Engineer: The target is the IrrE N-terminal-like domain-containing protein: MNEYLKAVLNWGFEQGVGYQLCYRLSPVTPSGSNPKSKTVVINMNWHDPAQLPYQAAHEIGHVLNQDSGSLYMFTPSKVRYEGEANKRAIDILVPIYFEDVYPEDANIQEFLDSFHIPEKMRDWATDSIRKYYA

The starting nanobody, numbered sequentially along its chain, is: DVQLVESGGGVVQPGGSLRLSCVASGYTVSERTTGWYRQAPGKEREKVAHILKYGGTSYADSAKGRFTISRDESKNTVYLQMNSLRPEDTAAYYCRANDRKLDISYWGQGTLVTVSS

Predicted complex (target, then binder):
Amino acid sequence: MNEYLKAVLNWGFEQGVGYQLCYRLSPVTPSGSNPKSKTVVINMNWHDPAQLPYQAAHEIGHVLNQDSGSLYMFTPSKVRYEGEANKRAIDILVPIYFEDVYPEDANIQEFLDSFHIPEKMRDWATDSIRKYYA
Amino acid sequence: DVQLVESGGGVVQPGGSLRLSCVASGYTVSERTTGWYRQAPGKEREKVAHILKYGGTSYADSAKGRFTISRDESKNTVYLQMNSLRPEDTAAYYCRANDRKLDISYWGQGTLVTVSS
Repeated sequence: MNEYLKAVLNWGFEQGVGYQLCYRLSPVTPSGSNPKSKTVVINMNWHDPAQLPYQAAHEIGHVLNQDSGSLYMFTPSKVRYEGEANKRAIDILVPIYFEDVYPEDANIQEFLDSFHIPEKMRDWATDSIRKYYA
Repeated sequence: DVQLVESGGGVVQPGGSLRLSCVASGYTVSERTTGWYRQAPGKEREKVAHILKYGGTSYADSAKGRFTISRDESKNTVYLQMNSLRPEDTAAYYCRANDRKLDISYWGQGTLVTVSS
């Protein structure tokens, strides 16, 4: 198992979020979460293994944000919930990735590339890294 | 006490290869960011490559595509594989381990790399 994936799942477990590793899903089936049961399901057969730590952190974000599919009809759009989960995922990954890295050696592009984080998240990642070193 | 001992330096022709070793004691190489810096005569010490606690790697632009950092936890050793060496890679190479909680770094004694025809 990817060491960053282990670190993210351990962090989530410390927050009360359980996980299941699934090896039989299709390579294109996204990982998922159930906020009511506080559980995430990680597709270990995902076609982009480098992205798994970001997927896990994203699903943990849904649990911690208490996102629910049944509430989408009466709350902000699904896009807002996914956006907030993406932001939470970066906030989880930043302390894990930069734990023993001095600020002068921190490289945002290498962070984004390590987990295949989309470029649209660069501004949030920049802010998260700044807060981490503050 | 943390100690870092470098080896593997030497004289090599342009285009050649060397593998540097940094044997660590006093910590496990998966516990800290460990990496390589170099200093050429008359120049400031510069980053070459780091391997982070959870295995992520980082390279200076001058090293990308030619150098590979790795570690072997069973030998408590961090390696720098240097390929396609150029005369401008001539420098003393130092191993560094970070301890951000104590705001210190541990340095090895250095190993000399000379690239000349």

Analyst: All structures and binding effects here are computed predictions, not experimental findings.

Engineer: I'm curious whether p.Glu31Ser + p.Thr33Gln + p.Arg100Ser + p.Asp103Asn leaves the target bound more firmly than the starting design does.

Analyst: No, far less firmly, by prediction, and with no reliable pose. Originally, the binder's Arg100 in CDR3 lies against target Asp100, Val101, Tyr102 and Tyr133, hydrogen-bonding to Tyr132 and the loop there. Binder Thr33 in CDR1 hydrogen-bonds to target Asp100, while binder Glu31 and Asp103 are peripheral. Losing arginine's reach is a plausible cause, though not isolated.

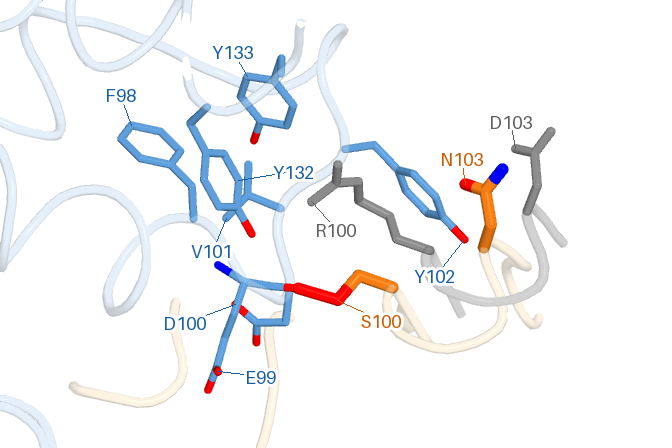
Binder p.Arg100Ser and p.Asp103Asn near target Asp100, Tyr102 and Tyr132, with old side chains gray, new ones orange and target residues blue. Dashes in these pictures mark polar contacts in a single prediction; the text follows the consensus of the predictions, so the two can differ.

Engineer: Assume p.Leu52Lys + p.Tyr54Gln + p.Asp99Ser + p.Arg100Asn is introduced. Is binding predicted to drop?

Analyst: Yes, steeply, and the placement becomes uncertain. In the starting CDR2, Leu52 rests on target Tyr97 and Val101, and Tyr54 covers target Glu3, Tyr4, Ala7 and Ile96. Polar replacements may suit that largely hydrophobic surface poorly, but binder Arg100 goes too, along with the marginal Asp99, so blame can't be assigned.

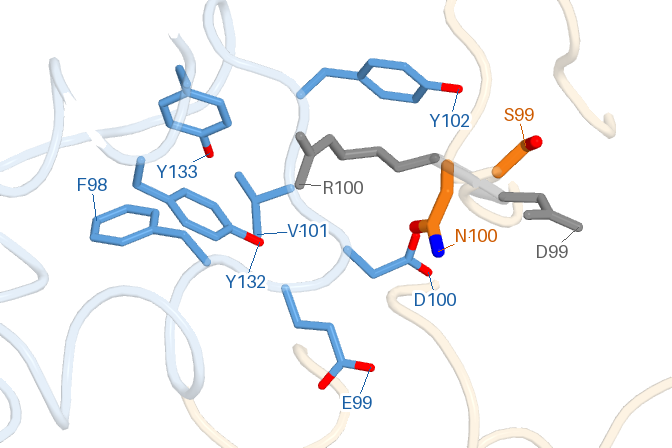
Binder p.Arg100Asn and p.Asp99Ser, overlaid on the earlier pose, near target Glu99, Asp100 and Tyr102.

Engineer: Does p.Gly56Asp hurt binding?

Analyst: No, it's predicted to help greatly, and this becomes the running best. Glycine in CDR2 offers only a backbone hydrogen bond to target Tyr4. Aspartate hydrogen-bonds to target Tyr4 and Ser114 and nestles against Tyr4 and Tyr97; its carboxylate likely suits those hydroxyl-bearing residues. Binder Arg96 also gains a salt bridge to target Glu104, while binder Tyr54 leaves target Ala7 and Ile96.

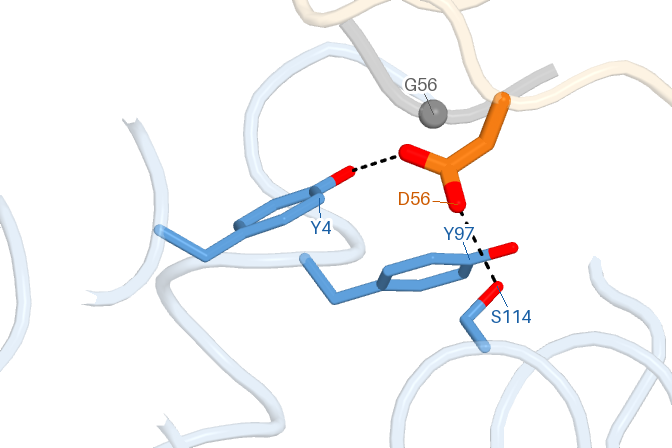
Binder p.Gly56Asp with target Tyr4, Tyr97 and Ser114.

Engineer: What happens to binding if we go with p.Tyr54Trp + p.Tyr59Ala + p.Asn98Met + p.Arg100His?

Analyst: It's predicted to get much weaker, with no dependable pose. The mutations replace binder Tyr54 on target Glu3 and Tyr4, binder Tyr59 at the edge of target Glu110, and binder Asn98, which hydrogen-bonds to target Asp100's backbone. Histidine also lacks the reach and steady charge of binder Arg100, again a suspect.

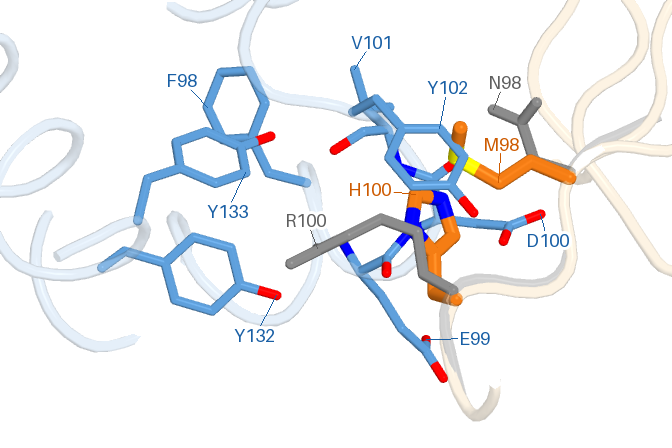
Binder p.Arg100His and p.Asn98Met, overlaid on the earlier pose, near target Asp100, Tyr102 and Tyr132.

Engineer: Tighter or looser binding after p.Asp99Phe?

Analyst: Tighter in the model, so it's carried forward. Either residue at this CDR3 position only grazes target Asp100 and Tyr102, so direct contact doesn't explain it. Removing a negative charge near an acidic loop may help. Binder Arg32 gains a salt bridge to target Asp100, although binder Arg96 loses its bridge to target Glu104.

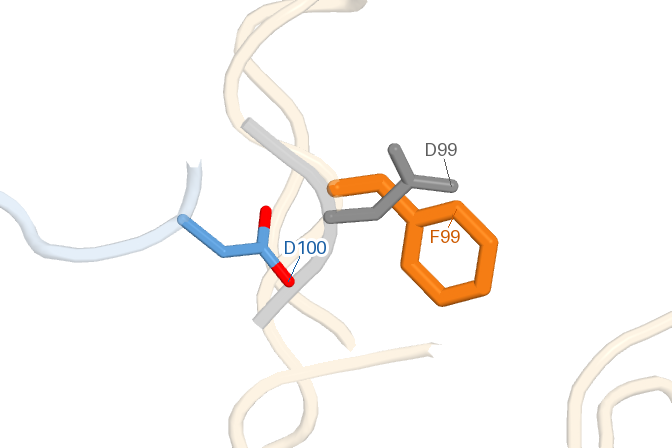
Binder p.Asp99Phe beside target Asp100.

Engineer: Does p.Ile104Thr leave the target held more firmly than the running best does?

Analyst: No, about as firmly, by prediction, so it isn't kept. This CDR3 residue hydrogen-bonds to target Tyr102 through its backbone, which threonine does equally well. Binder Ser105 loses its hydrogen bond to that tyrosine without evident cost.

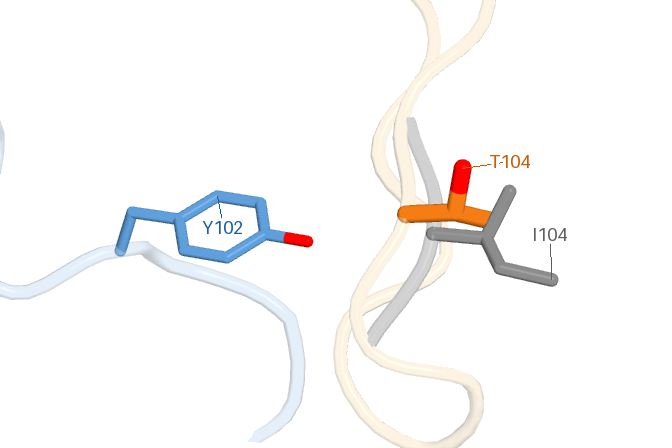
Binder p.Ile104Thr beside target Tyr102.

Engineer: Suppose we introduce p.Asp103Asn alone. Is binding predicted to drop?

Analyst: No, it's predicted to stay level, and the running best stands. Aspartate and asparagine both merely brush target Tyr102, so charge at this CDR3 position seems unimportant. Binder Ser105 again lets go of that tyrosine.

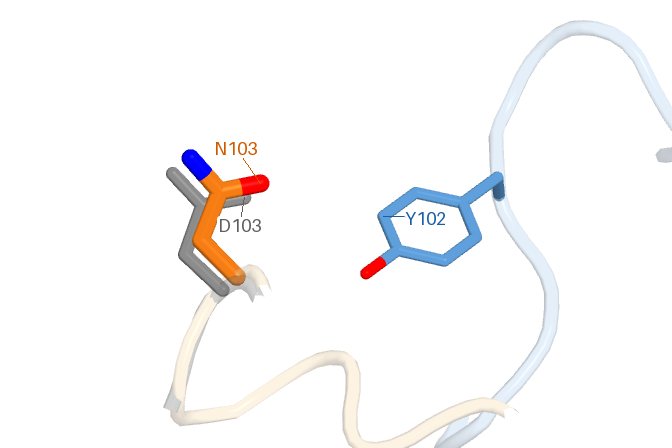
Binder p.Asp103Asn beside target Tyr102.

Engineer: Does p.Leu52Ile + p.Tyr54Phe + p.Asn98Met + p.Lys101Asp hurt binding?

Analyst: No, predicted binding is essentially unchanged, and the set isn't adopted. Binder Phe54 regains target Ala7 and Ile96, while binder Ile52 keeps target Tyr97 but loses Val101. Binder Met98 stays against target Tyr102 but gives up the hydrogen bond to Asp100. Binder Asp101 trades lysine's salt bridge with target Glu99 for a like charge near Asp100. Gains and losses may cancel.

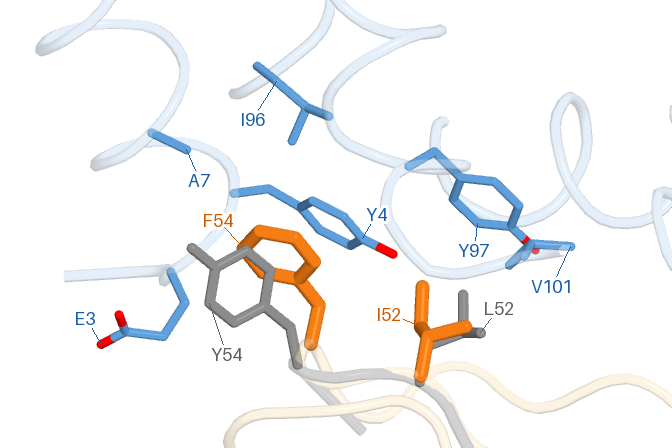
Binder p.Tyr54Phe and p.Leu52Ile with target Tyr4, Ala7, Ile96, Tyr97 and Val101.

Engineer: What happens to binding with p.Leu52Gln?

Analyst: Nothing much in the prediction, so leucine stays. Glutamine preserves the contact with target Tyr97 and Val101 and adds a hydrogen bond to Tyr97's backbone. That may just repay the cost of burying a polar amide.

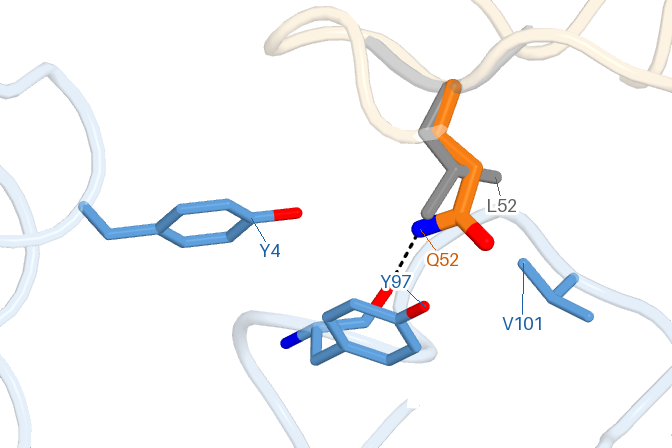
Binder p.Leu52Gln with target Tyr4, Tyr97 and Val101.

Engineer: Tighter or looser after p.Asp56Gly?

Analyst: Much looser, the model says, so aspartate stays. Reverting removes the bond to target Ser114 and the packing against Tyr4 and Tyr97, leaving a backbone bond to Tyr4. Binder Tyr54 recovers target Ala7 and Ile96, which apparently can't compensate in this background.

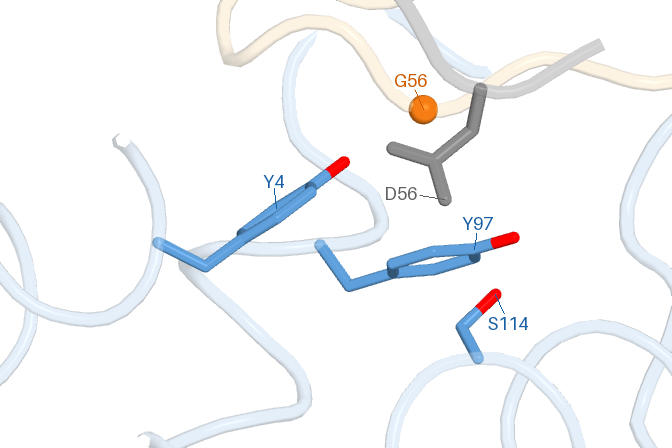
Binder p.Asp56Gly with target Tyr4, Tyr97 and Ser114.

Engineer: I'd like to know whether p.Arg32His + p.Asp56Gly + p.Phe99Leu + p.Ser105Pro grips the target more firmly than the running best.

Analyst: No, far less firmly in the prediction, with no trustworthy pose. Binder Asp56 goes, which is costly by itself. So do binder Arg32, which pairs with target Asp100, binder Ser105, which bonds to target Tyr102, and the lightly touching Phe99. Their individual shares are unknown.

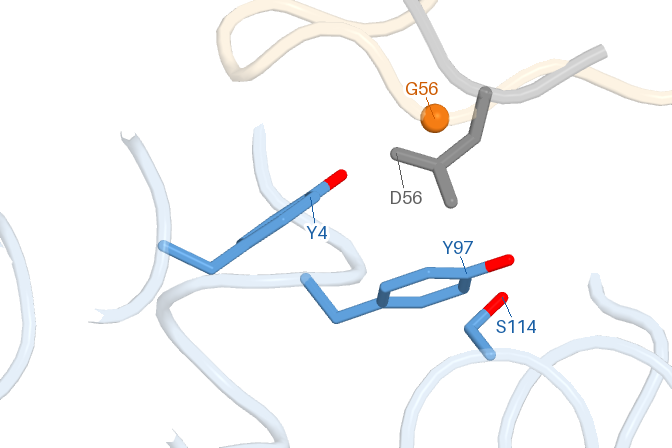
Binder p.Asp56Gly with target Tyr4, Tyr97 and Ser114.

Engineer: Assume p.Ile104Pro is introduced. Is binding predicted to drop?

Analyst: Yes, sharply, and no convincing pose emerges. Isoleucine and threonine both make the backbone hydrogen bond to target Tyr102. Proline lacks a backbone NH and restricts the chain's shape, so it probably breaks that bond or distorts CDR3.

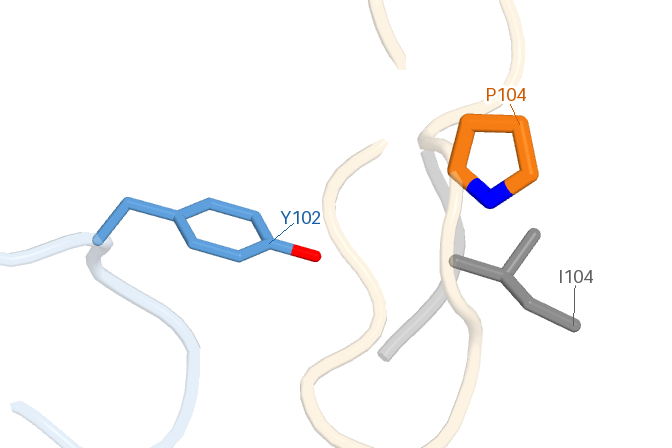
Binder p.Ile104Pro, overlaid on the earlier pose, beside target Tyr102.

Engineer: Does p.Ser58Asn + p.Asn98Leu + p.Phe99Leu + p.Arg100Gln hurt binding?

Analyst: Yes, it's predicted to hurt badly, and the pose is unresolved. Besides changing binder Phe99, it replaces binder Ser58 and Asn98, which hydrogen-bond to target Glu110 and Asp100 respectively, and the extensively engaged Arg100. Every design so far lacking that arginine fares poorly, though always with other mutations present.

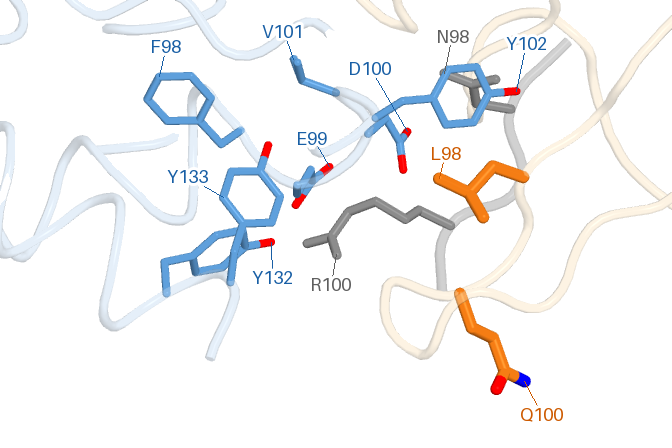
Binder p.Arg100Gln and p.Asn98Leu near target Asp100, Tyr102 and Tyr132.

Engineer: What happens if we go with p.Leu52Phe?

Analyst: Predicted binding gets much weaker. Phenylalanine still meets target Tyr97 and Val101, but binder Thr33 loses much of its hold on target Asp100, and binder Asp56 its bond to target Ser114. Since leucine, isoleucine and glutamine fit, the rigid ring probably displaces its neighbors.

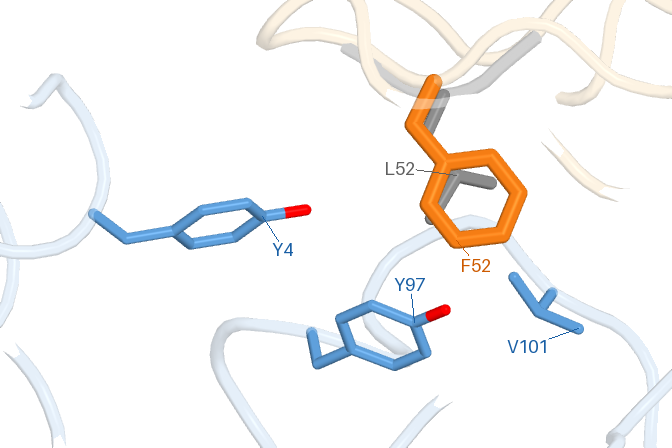
Binder p.Leu52Phe with target Tyr4, Tyr97 and Val101.

Engineer: Tighter or looser after p.Thr33Val + p.Leu52Gln + p.Asp56Gly + p.Ile104Thr?

Analyst: Tighter, by prediction, making this the running best. Binder Val33 gives up threonine's bond to target Asp100's backbone, keeps its own backbone bond, and adds nonpolar contact with target Val101. Binder Gln52 now hydrogen-bonds to target Tyr4 as well as Tyr97's backbone. Binder Thr104 holds target Tyr102 as before, and binder Tyr54 regains target Ala7 and Ile96, though binder Arg100 loses contacts with target Glu99 and Val101.

Separately, the binder's Gln52 and Thr104 are neutral and Gly56 is harmful, while Val33 is untested. Perhaps glycine leaves glutamine room to reach target Tyr4, but no single mutation can take the credit.

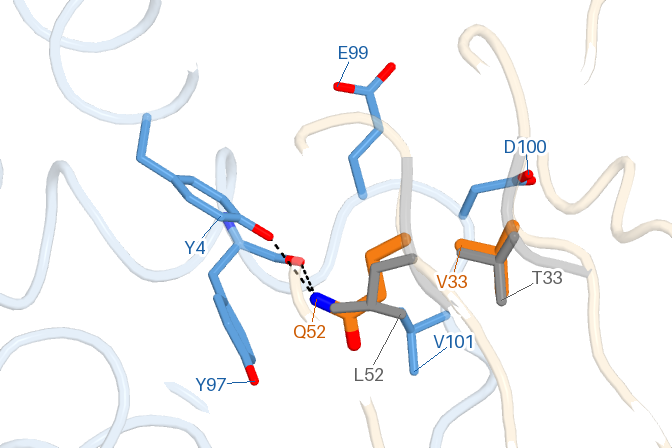
Binder p.Leu52Gln and p.Thr33Val with target Tyr4, Tyr97, Asp100 and Val101.

Engineer: Does p.Thr57Ile leave the target bound more firmly than the running best does?

Analyst: No, just as firmly in the model, so threonine stays. At this CDR2 position it only skims target Tyr97 and Glu110, and isoleucine skims only Glu110. There seems little here for a hydrophobic side chain to bury.

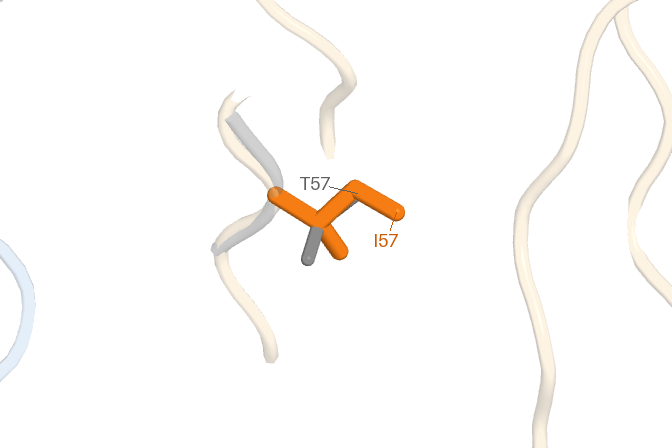
Binder p.Thr57Ile, with no target residue near enough to draw.

Engineer: Suppose p.Ser58Leu is introduced. Is binding predicted to drop?

Analyst: Yes, heavily. Serine in CDR2 hydrogen-bonds to target Glu110, whereas leucine only presses against Asn107 and Glu110. Binder Tyr59 also loses its backbone bond to that glutamate. A greasy side chain likely shields the carboxylate while denying it partners.

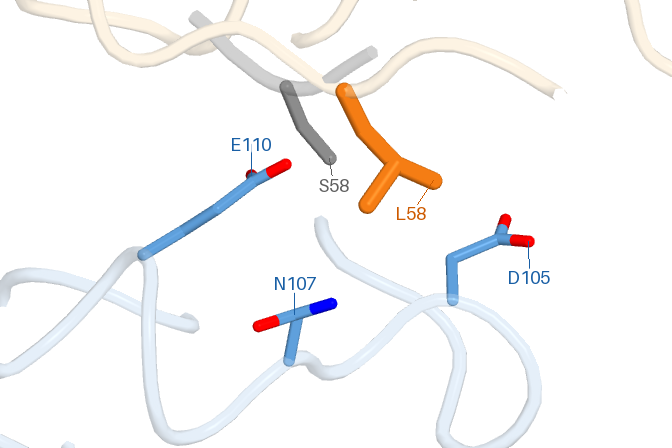
Binder p.Ser58Leu with target Asp105, Asn107 and Glu110.

Engineer: Which design is best overall?

Analyst: The one carrying p.Thr33Val + p.Leu52Gln + p.Asp99Phe + p.Ile104Thr, with Gly56 restored. It has a confidently modelled interface and is predicted to bind far better than the start: DVQLVESGGGVVQPGGSLRLSCVASGYTVSERVTGWYRQAPGKEREKVAHIQKYGGTSYADSAKGRFTISRDESKNTVYLQMNSLRPEDTAAYYCRANFRKLDTSYWGQGTLVTVSS

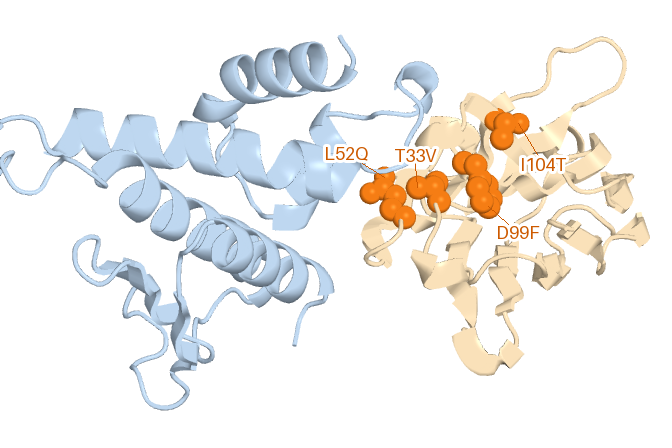
The final complex, with the target pale blue, the binder pale orange and side chains differing from the start as orange spheres.

Engineer: What does this target want from a binder?

Analyst: The predictions favor positive and hydrogen-bonding groups around its acidic residues. Binder Arg32, Lys53 and Arg96 pair with target Asp100, Glu99 and Asp105 respectively, and binder Arg100 lies along target Asp100, Tyr102 and Tyr133. A small hydrogen-bond donor at binder position 58 suits target Glu110, and position 104 needs a backbone able to bond to target Tyr102.

For the more hydrophobic surface around target Tyr4, Ile96, Tyr97 and Val101, they favor an aromatic at binder position 54 and a medium-sized side chain at 52. Position 56 depends on context: aspartate with Leu52, while glycine works in the combination of Val33, Gln52 and Thr104. Phenylalanine beats aspartate at binder position 99, and 57 and 103 tolerate the changes tried.

In the binder, they argue against phenylalanine at 52, leucine at 58, proline at 104 and, less certainly, replacing Arg100.